Antibody mutations against a SelT/SelW/SelH family protein

The target was a SelT/SelW/SelH family protein from an unclassified Psychrilyobacter.

Target sequence (residues unprefixed): MKPVLSIEFCISCGYEKRALTLMETFVRLYKNDVSSFNLIPSSGGAFEIKFEDLLIFSKRSEDRFPITEELLRTLDEKIRDKK

Starting Fv (heavy chain H:, light chain L:, each numbered sequentially): VH: EVQLVQSGPELKKPGASVKVSCKASGYNFTKSGLNWVRQAPGQGLEWMGWIGASTGRPTYADDFKGRFVFSLDTSVSTAYLQISSLKAEDTAVYYCERLKGGENWGQGTLVTVSS VL: DIQVTQSPSSLSASVGDRVTITCITSTDFDFVVNWYQQKPGKVPKLLISGLGFHMPGVPSRFSGSGSGTDFTLTISSLQPEDVATYYCLQIYRFLATFGQGTKVEIK

Computed backbone of the complex, before any changes:
Amino acid sequence: MKPVLSIEFCISCGYEKRALTLMETFVRLYKNDVSSFNLIPSSGGAFEIKFEDLLIFSKRSEDRFPITEELLRTLDEKIRDKK
Amino acid sequence: EVQLVQSGPELKKPGASVKVSCKASGYNFTKSGLNWVRQAPGQGLEWMGWIGASTGRPTYADDFKGRFVFSLDTSVSTAYLQISSLKAEDTAVYYCERLKGGENWGQGTLVTVSS
Amino acid sequence: DIQVTQSPSSLSASVGDRVTITCITSTDFDFVVNWYQQKPGKVPKLLISGLGFHMPGVPSRFSGSGSGTDFTLTISSLQPEDVATYYCLQIYRFLATFGQGTKVEIK
């Protein structure tokens, strides 16, 4: 069963463009590795990225946006481990 | 304060081996992977590969498969680059680089290979 | 095996000029590109994370754009402290490749 990849983002904070841009990259790179891609409107400055049930990045915890390369390396390893 | 401190310069003869260390401090070593990058004198940057700090799994660029080995010792928060069968063209500064939160480079390690 | 062509190899411009550096890959896949600055005698510094995101403390005159195989670093108004060599790093899955570098000088 292929995993789900999601981005939860604060809509009132104006993070939708950043979330959509990142999701476009996720779809292009991982379309054959993931069962679905979820964009989840949220609040409170959220920018939270999950691979299945695993939180791989939390803006709430880190108080920053993710560096794109660190996300992709983490995802590549998690996808490799599932196969 | 995040720091990556590399071992000192090395002067080697062709055919020898060298092991470059990159000691990390100021963060949880197992939470961040490391790139290895080299720069020959007067030349551009070359991406050598990457090692996942939690997994210990290396990935090498094609030109660096074989004689180049990345490893970790998590007990001392240190990454290593070992180069075997050194050649003159291996003369370069070797950098480690951290990939998380911000971006940090080691100060570089000059490896000189001459007969 | 990723092939990356960065252009120009060098340029000389006046303070205040708009500077554009391009990075083109050998494949048709969308790639993520990082942009690095290396000042003479210094270690490299990541300026622009993939997808054009600024690293903290990077001046707003630097911007990254592009998708697919074509990526651009723009300096909107060149400053004396921007004298450096600039590198793109093209990232695809488990692999990455630096461009050849662009040396930027002031006239």
């Amino acid at each position: 069963m292929k995993p789900v990849l999601s981005i939860e983002f604060c809509i009132s904070c104006g993070y939708e463009k950043r979330a959509l841009t990142l999701m476009e990259t996720f779809v292009r790179l991982y379309k054959n590795d993931v069962s679905s891609f979820n964009l989840i409107p949220s609040s409170g400055g959220a920018f939270e990225i999950k691979f299945e049930d695993l939180l791989i990045f939390s803006k709430r915890s880190e108080d920053r946006f993710p560096i794109t390369e660190e996300l992709l390396r983490t995802l590549d390893e998690k996808i490799r481990d599932k196969k | 304060e995040v720091q990556l401190v590399q071992s000192g310069p090395e002067l080697k003869k062709p055919g020898a081996s060298v092991k470059v260390s990159c000691k990390a401090s100021g963060y949880n070593f197992t939470k961040s992977g490391l790139n290895w990058v080299r720069q020959a004198p007067g030349q551009g940057l070359e991406w050598m590969g990457w090692i996942g700090a939690s997994t210990g799994r290396p990935t090498y660029a094609d030109d660096f498969k074989g004689r180049f080995v990345f490893s970790l010792d998590t007990s001392v928060s240190t990454a290593y680059l070992q180069i075997s069968s050194l050649k003159a063209e291996d003369t370069a500064v070797y950098y480690c680089e951290r990939l998380k939160g911000g971006e940090n480079w080691g100060q570089g390690t000059l490896v000189t290979v001459s007969s | 095996d990723i092939q990356v062509t960065q252009s120009p190899s060098s340029l000389s411009a006046s303070v205040g000029d708009r500077v554009t550096i391009t990075c083109i890959t050998s494949t048709d896949f969308d790639f993520v590109v990082n942009w690095y600055q290396q000042k003479p005698g210094k270690v490299p510094k990541l300026l622009i994370s993939g997808l054009g995101f600024h690293m903290p403390g990077v001046p707003s005159r630097f911007s990254g754009s592009g998708s697919g195989t074509d990526f651009t670093l723009t300096i909107s108004s060149l400053q004396p402290e921007d004298v450096a060599t600039y590198y793109c790093l093209q990232i695809y899955r488990f692999l990455a490749t630096f461009g050849q570098g662009t040396k930027v000088e002031i006239k």

All structures and binding effects described here were computed, and none was measured.

1. Owing to H:Lys100→Ala, the complex was predicted to strengthen. In CDR-H3, the lysine had packed against target Glu70, whereas alanine only grazed Arg64, Ile67 and Glu70. Removing a long, positive side chain near Arg64 may have helped, and L:Phe53 also settled against Thr21. This variant became the parent sequence.

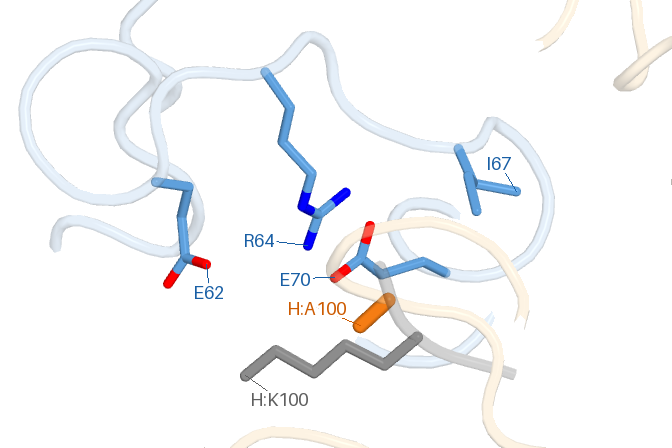
H:Lys100→Ala beside target Arg64, Ile67 and Glu70, with the old side chain gray, the new one orange and target residues blue. Each close-up shows one of several predicted models, with close polar atoms joined by dashes; the text goes by what most predictions agree on, which may be fewer bonds.

2. In the variant combining H:Gly101→Leu, L:Val32→Ile, L:Leu51→Met and L:Phe94→Val, predicted recognition of the target was far poorer. No reliable docked arrangement emerged. In the parent sequence, L:Val32 and L:Leu51 had both rested on Thr68, and L:Phe94 on Asp76, Glu77 and Arg80. Several helical contacts were thus at stake, and no single mutation could be blamed. We kept the parent sequence.

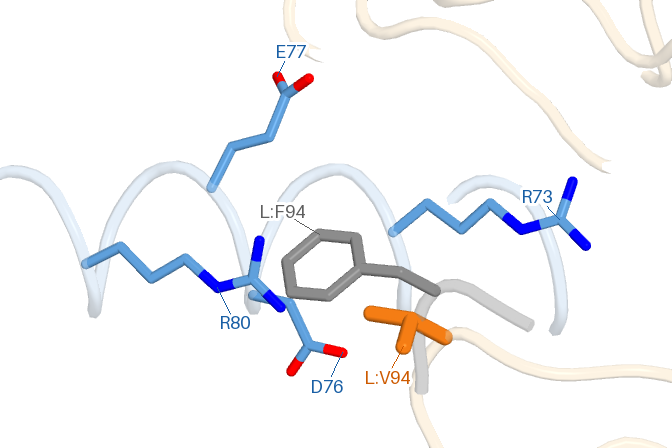
L:Phe94→Val with target Arg73, Asp76, Glu77 and Arg80.

3. The interaction made by the H:Ser54→Arg, L:Asp30→Asn variant was predicted to keep about the strength of the parent sequence. Where serine had scarcely reached Glu77, arginine formed a salt bridge with Asp81 but approached the positive Lys78. Neutral L:Asn30 gave up the salt bridge to Arg28. Gains and losses may have cancelled, and neither mutation was retained.

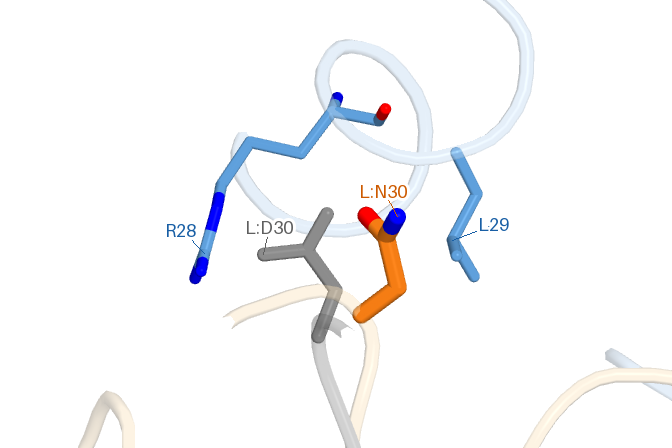
L:Asp30→Asn with target Arg28 and Leu29.

4. In our computational screen, H:Trp50→Glu, H:Arg57→Glu, H:Ala100→Val and L:Gly50→Gln together were predicted to weaken binding greatly. The complex could not be modelled with confidence. H:Trp50 had covered Arg73 and Glu77, and H:Arg57 had paired with Asp81. Glutamates facing this partly acidic helix were plausible culprits, as was crowding Thr68 with L:Gln50. All four were discarded.

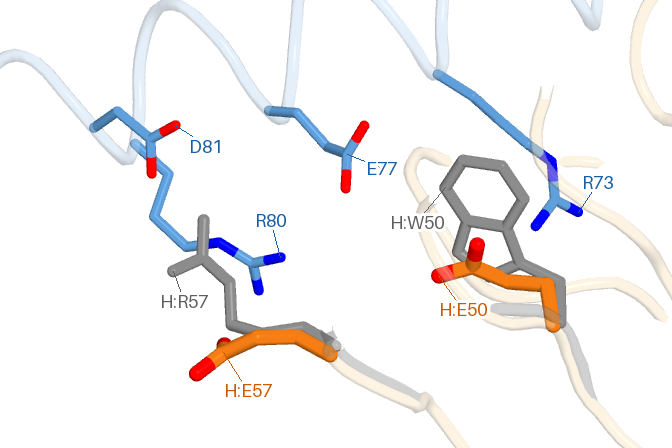
H:Arg57→Glu and H:Trp50→Glu, laid onto the parent sequence's pose, with target Arg73, Glu77, Arg80 and Asp81.

5. Owing to L:Phe53→Gly, the modelled complex weakened sharply. The CDR-L2 ring had lain against Arg18 and Thr21 on a target helix, and glycine made no lasting contact. The backbone hydrogen bond from L:Gly50 to Thr68 also disappeared, suggesting that the ring both covered the surface and steadied its loop. The parent sequence stood.

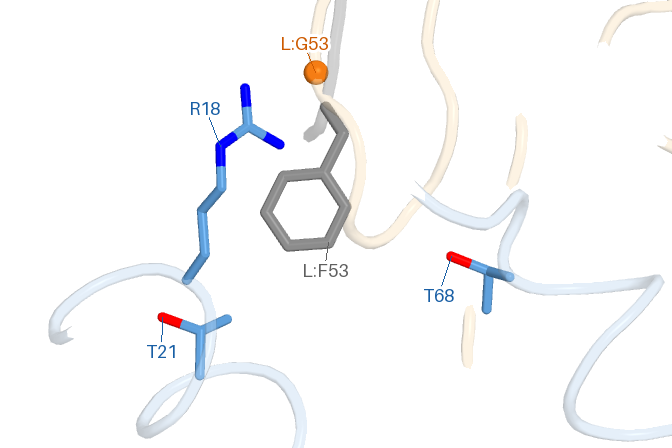
L:Phe53→Gly with target Arg18, Thr21 and Thr68.

6. In the H:Arg57→Ala, H:Gly102→His variant, predicted recognition was poorer. Alanine removed the repulsion near Arg80, but also the salt bridge to Asp81. Histidine lost the glycine's faint contact with Ile67, and L:Phe53 left Thr21. Leaving Asp81 unpaired may have mattered, although the two mutations were not separated. Neither was kept.

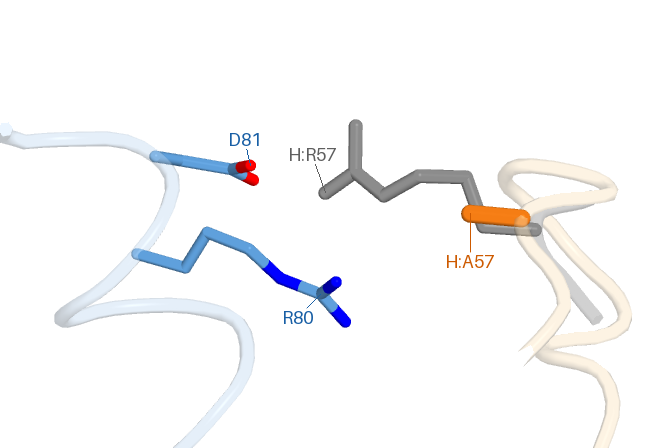
H:Arg57→Ala with target Arg80 and Asp81.

7. The interaction made by the L:Gly50→His, L:Ala96→Gln variant was predicted to lose much strength against the parent sequence. Glycine had bonded to Thr68 through its backbone; histidine packed on and hydrogen-bonded to both Thr25 and Thr68. Glutamine turned a glancing contact with Arg73 into a hydrogen bond. However, L:Leu51 came off Thr68, and H:Asn35 lost its bond to Glu69. The added bulk may have disturbed a close fit, and we dropped both mutations.

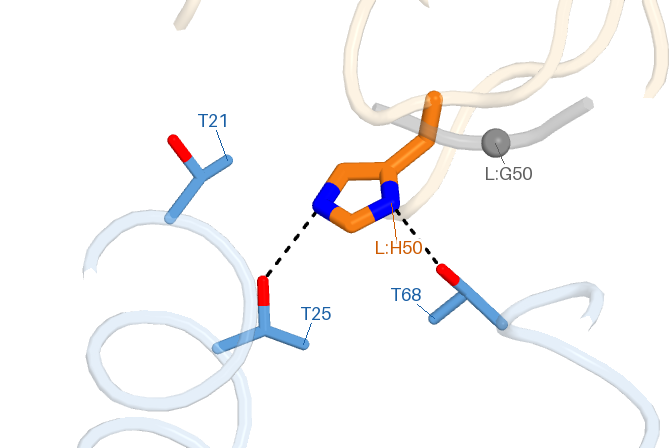
L:Gly50→His with target Thr21, Thr25 and Thr68.

8. In our computational screen, H:Thr55→Arg with L:His54→Arg was predicted to strengthen binding. In CDR-H2, threonine had hydrogen-bonded to Glu77, while the longer arginine packed against Asp81 and formed a salt bridge with it. Neither residue at L:54 touched the target consistently, so the new charge pair was the likelier, though unproven, explanation. Both mutations entered the parent sequence.

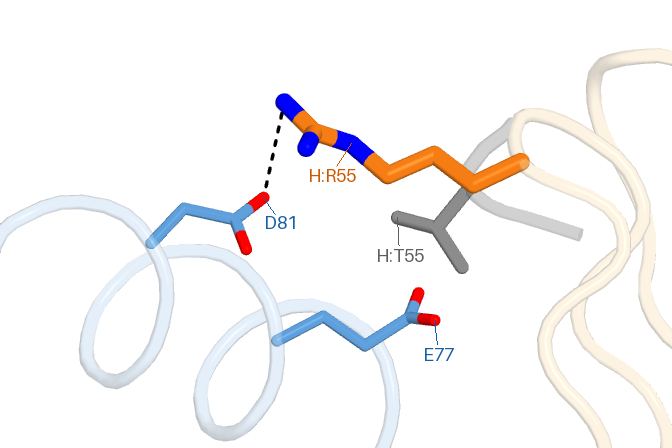
H:Thr55→Arg with target Glu77 and Asp81.

9. With L:Arg93→Pro, the modelled complex stayed about as strong as before. This CDR-L3 arginine had made hydrogen bonds to Leu29 and Arg73 and a salt bridge to Asp76. Proline instead packed on Leu29 and Tyr30, while its neighbours L:Tyr92 and L:Phe94 made backbone bonds to Arg73 and Asp76. The loop apparently compensated, but we retained arginine.

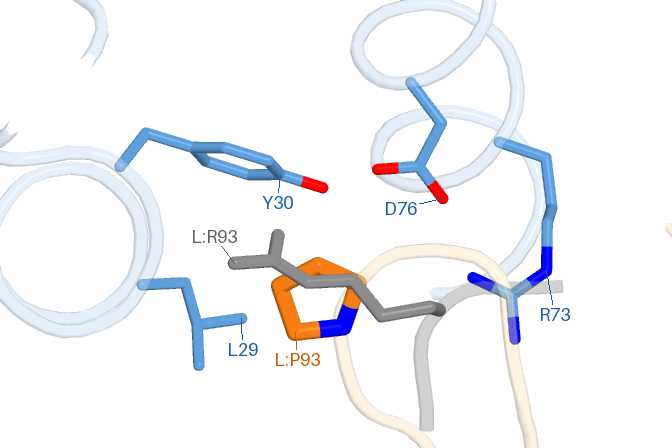
L:Arg93→Pro with target Leu29, Tyr30, Arg73 and Asp76.

10. In the L:Asn34→His variant, predicted recognition was far poorer. Histidine preserved the hydrogen bond from CDR-L1 to Glu69 and added packing, so the contacts did not explain the loss. A rigid ring might have fitted poorly where a small amide had served. Asparagine stayed.

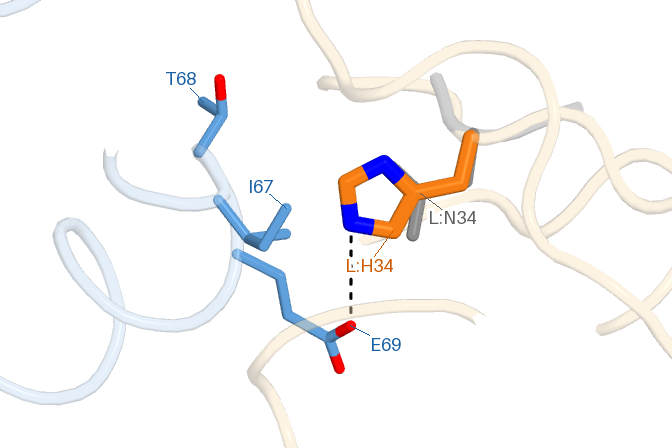
L:Asn34→His with target Ile67, Thr68 and Glu69.

11. The interaction made by the L:Val32→Gly variant was predicted to be much weaker than that of the parent sequence. Valine had packed against Thr68 and Leu72, and glycine did not. L:Phe31 took up those contacts, but L:Leu51 lost Thr25. The rearranged loop seemed a poor substitute for a compact hydrophobic side chain, and the mutation was set aside.

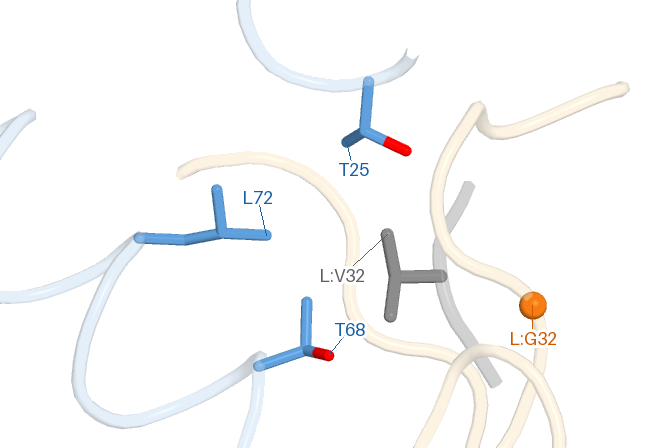
L:Val32→Gly with target Thr25, Thr68 and Leu72.

12. In our computational screen, H:Leu99→Ile, L:Asp30→Lys, L:Ile91→Trp and L:Leu95→Glu together were predicted to weaken binding greatly. H:Ile99 still packed on Glu69. Lysine abandoned the salt bridge to Arg28, and glutamate lost a marginal contact with Arg73. Tryptophan extended from Glu69 onto Leu72, while L:Val32 lost both Thr68 and Leu72. Charge reversal or crowding could have been responsible. The parent sequence was unchanged.

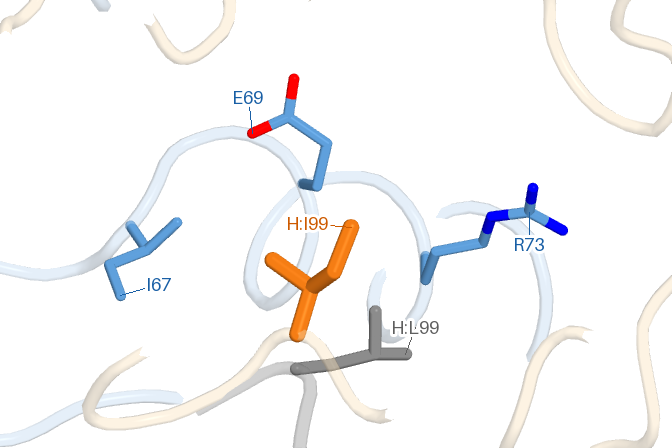
H:Leu99→Ile with target Ile67, Glu69 and Arg73.

13. Owing to H:Leu99→Ile alone, the complex was predicted to strengthen. Leucine had packed only on Glu69, whereas isoleucine also met Glu70 and Arg73. Branching nearer the backbone apparently suited the aliphatic stems of these charged residues. This suggested that the previous variant had suffered from its light-chain mutations. We carried H:Ile99 forward.

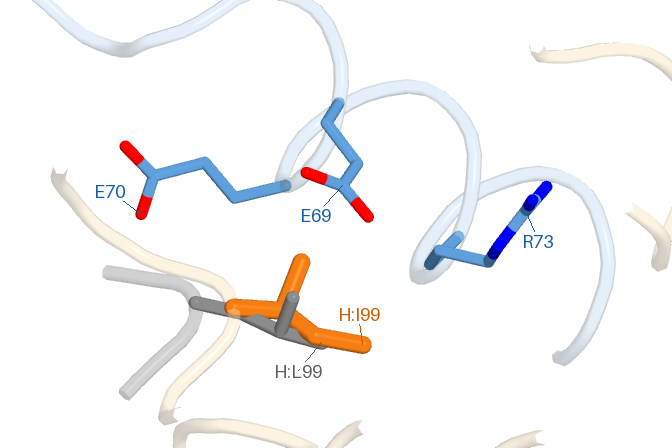
H:Leu99→Ile with target Glu69, Glu70 and Arg73.

14. In the H:Ser54→Gly, H:Arg57→Ser variant, predicted recognition was essentially intact. Glycine lost only a slight contact with Glu77. Serine at H:57 gave up packing on Arg80 but also escaped its like charge. Unlike in variant 6, H:Arg55 was now available to pair with Asp81, which may have made H:Arg57 dispensable. Neither mutation was adopted.

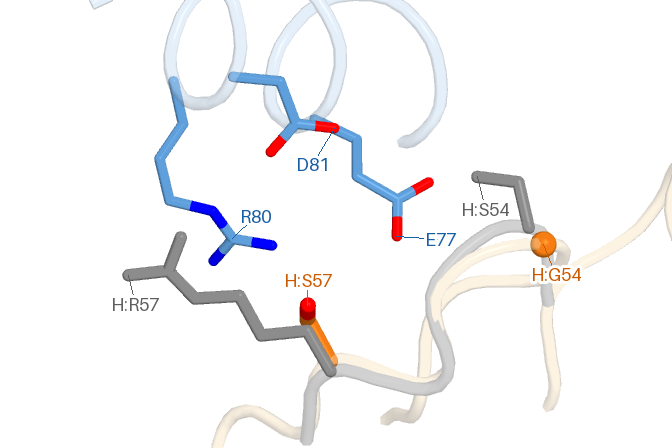
H:Arg57→Ser and H:Ser54→Gly with target Glu77, Arg80 and Asp81.

15. The interaction made by the L:Met55→Val variant was predicted to roughly match that of the parent sequence. Methionine had packed on Ile67 in a target loop, and the shorter valine made no stable contact. That packing seemed to contribute little. Methionine remained.

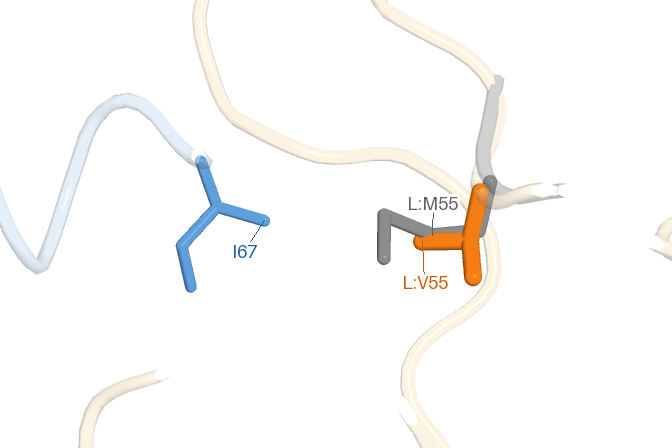
L:Met55→Val with target Ile67.

16. In our computational screen, H:Gly102→Asn, L:Phe53→Trp, L:Tyr92→Arg and L:Ala96→Ser together were predicted to strengthen binding. Phenylalanine had covered Arg18 and Thr21; the larger tryptophan spanned Arg18, Leu22, Pro66 and Thr68. L:Ser96 gained a hydrogen bond to Arg73, L:Arg92 kept the backbone bond to that residue, and H:Asn102 just brushed Arg64. Elsewhere, H:Gly101 bonded to Glu70 and L:Ser49 to Thr68, although L:Val32 left Thr68. Broader aromatic packing fitted the lesson of variant 5, but no mutation could be credited alone. All four joined the parent sequence.

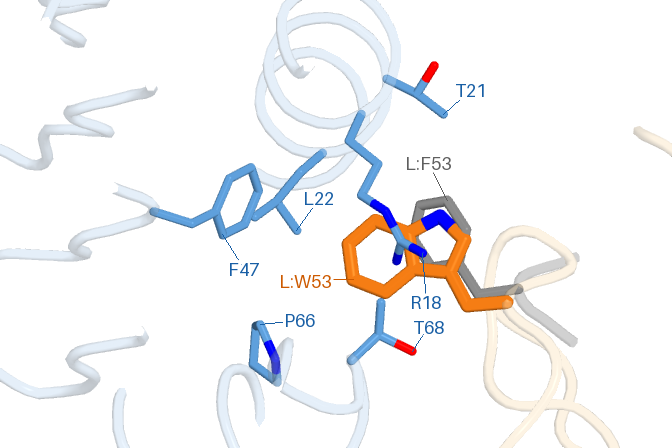
L:Phe53→Trp with target Arg18, Thr21, Leu22, Phe47, Pro66 and Thr68.

17. With L:Ile91→Val, the modelled complex stayed about as strong as before. Both branched side chains packed on Glu69, so isoleucine's extra carbon appeared unimportant. We kept the parent sequence.

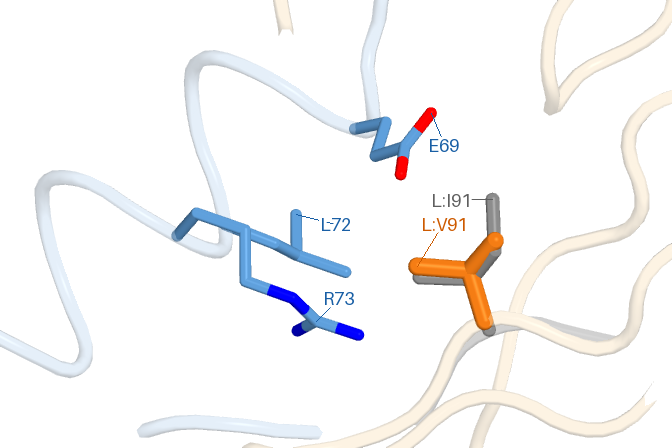
L:Ile91→Val with target Glu69, Leu72 and Arg73.

The best design overall was variant 16, predicted to bind far better than the starting Fv and with a confidently modelled interface. It carried H:Thr55→Arg, H:Leu99→Ile, H:Lys100→Ala, H:Gly102→Asn, L:Phe53→Trp, L:His54→Arg, L:Tyr92→Arg and L:Ala96→Ser.

Final sequence: VH: EVQLVQSGPELKKPGASVKVSCKASGYNFTKSGLNWVRQAPGQGLEWMGWIGASRGRPTYADDFKGRFVFSLDTSVSTAYLQISSLKAEDTAVYYCERIAGNENWGQGTLVTVSS VL: DIQVTQSPSSLSASVGDRVTITCITSTDFDFVVNWYQQKPGKVPKLLISGLGWRMPGVPSRFSGSGSGTDFTLTISSLQPEDVATYYCLQIRRFLSTFGQGTKVEIK

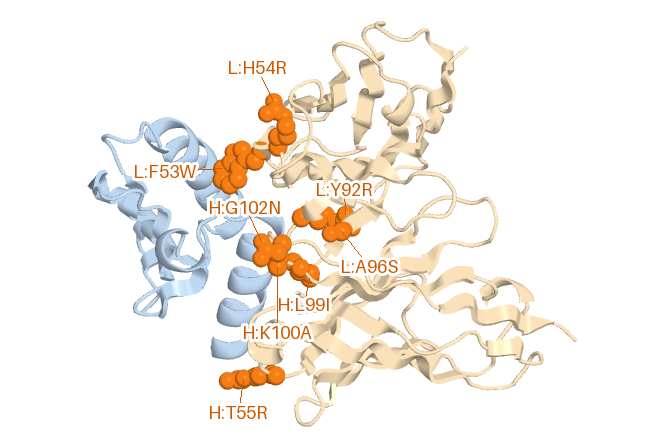
The whole final complex, with the target pale blue, the binder pale orange and side chains that differ from the start as orange spheres.

What did this target want from a binder? The predictions favored a close fit along the helix running from Thr68 to Asp81. Around Glu69, that meant small amides at L:34 and H:35, isoleucine at H:99, isoleucine or valine at L:91, and alanine over lysine at H:100. Farther along, the best model placed H:Trp50 and L:Ser96 against Arg73, L:Phe94 against Asp76 and Arg80, and a CDR-H2 arginine at Asp81. Toward Arg18, Thr21 and Leu22, the predictions favored a large aromatic at L:53, accompanied by L:Leu51 and with L:Gly50 close against Thr68. L:55 and L:93 tolerated the substitutions tried.

The clearest things to avoid were glycine at L:32 or L:53 and histidine at L:34. Bulk at L:50 or L:91, acids at H:50 or H:57, and lysine at L:30 were also suspect, although each appeared only alongside other mutations. Throughout, extra contacts at one position did not guarantee better predicted binding, and the fit of the surrounding residues seemed to matter as much.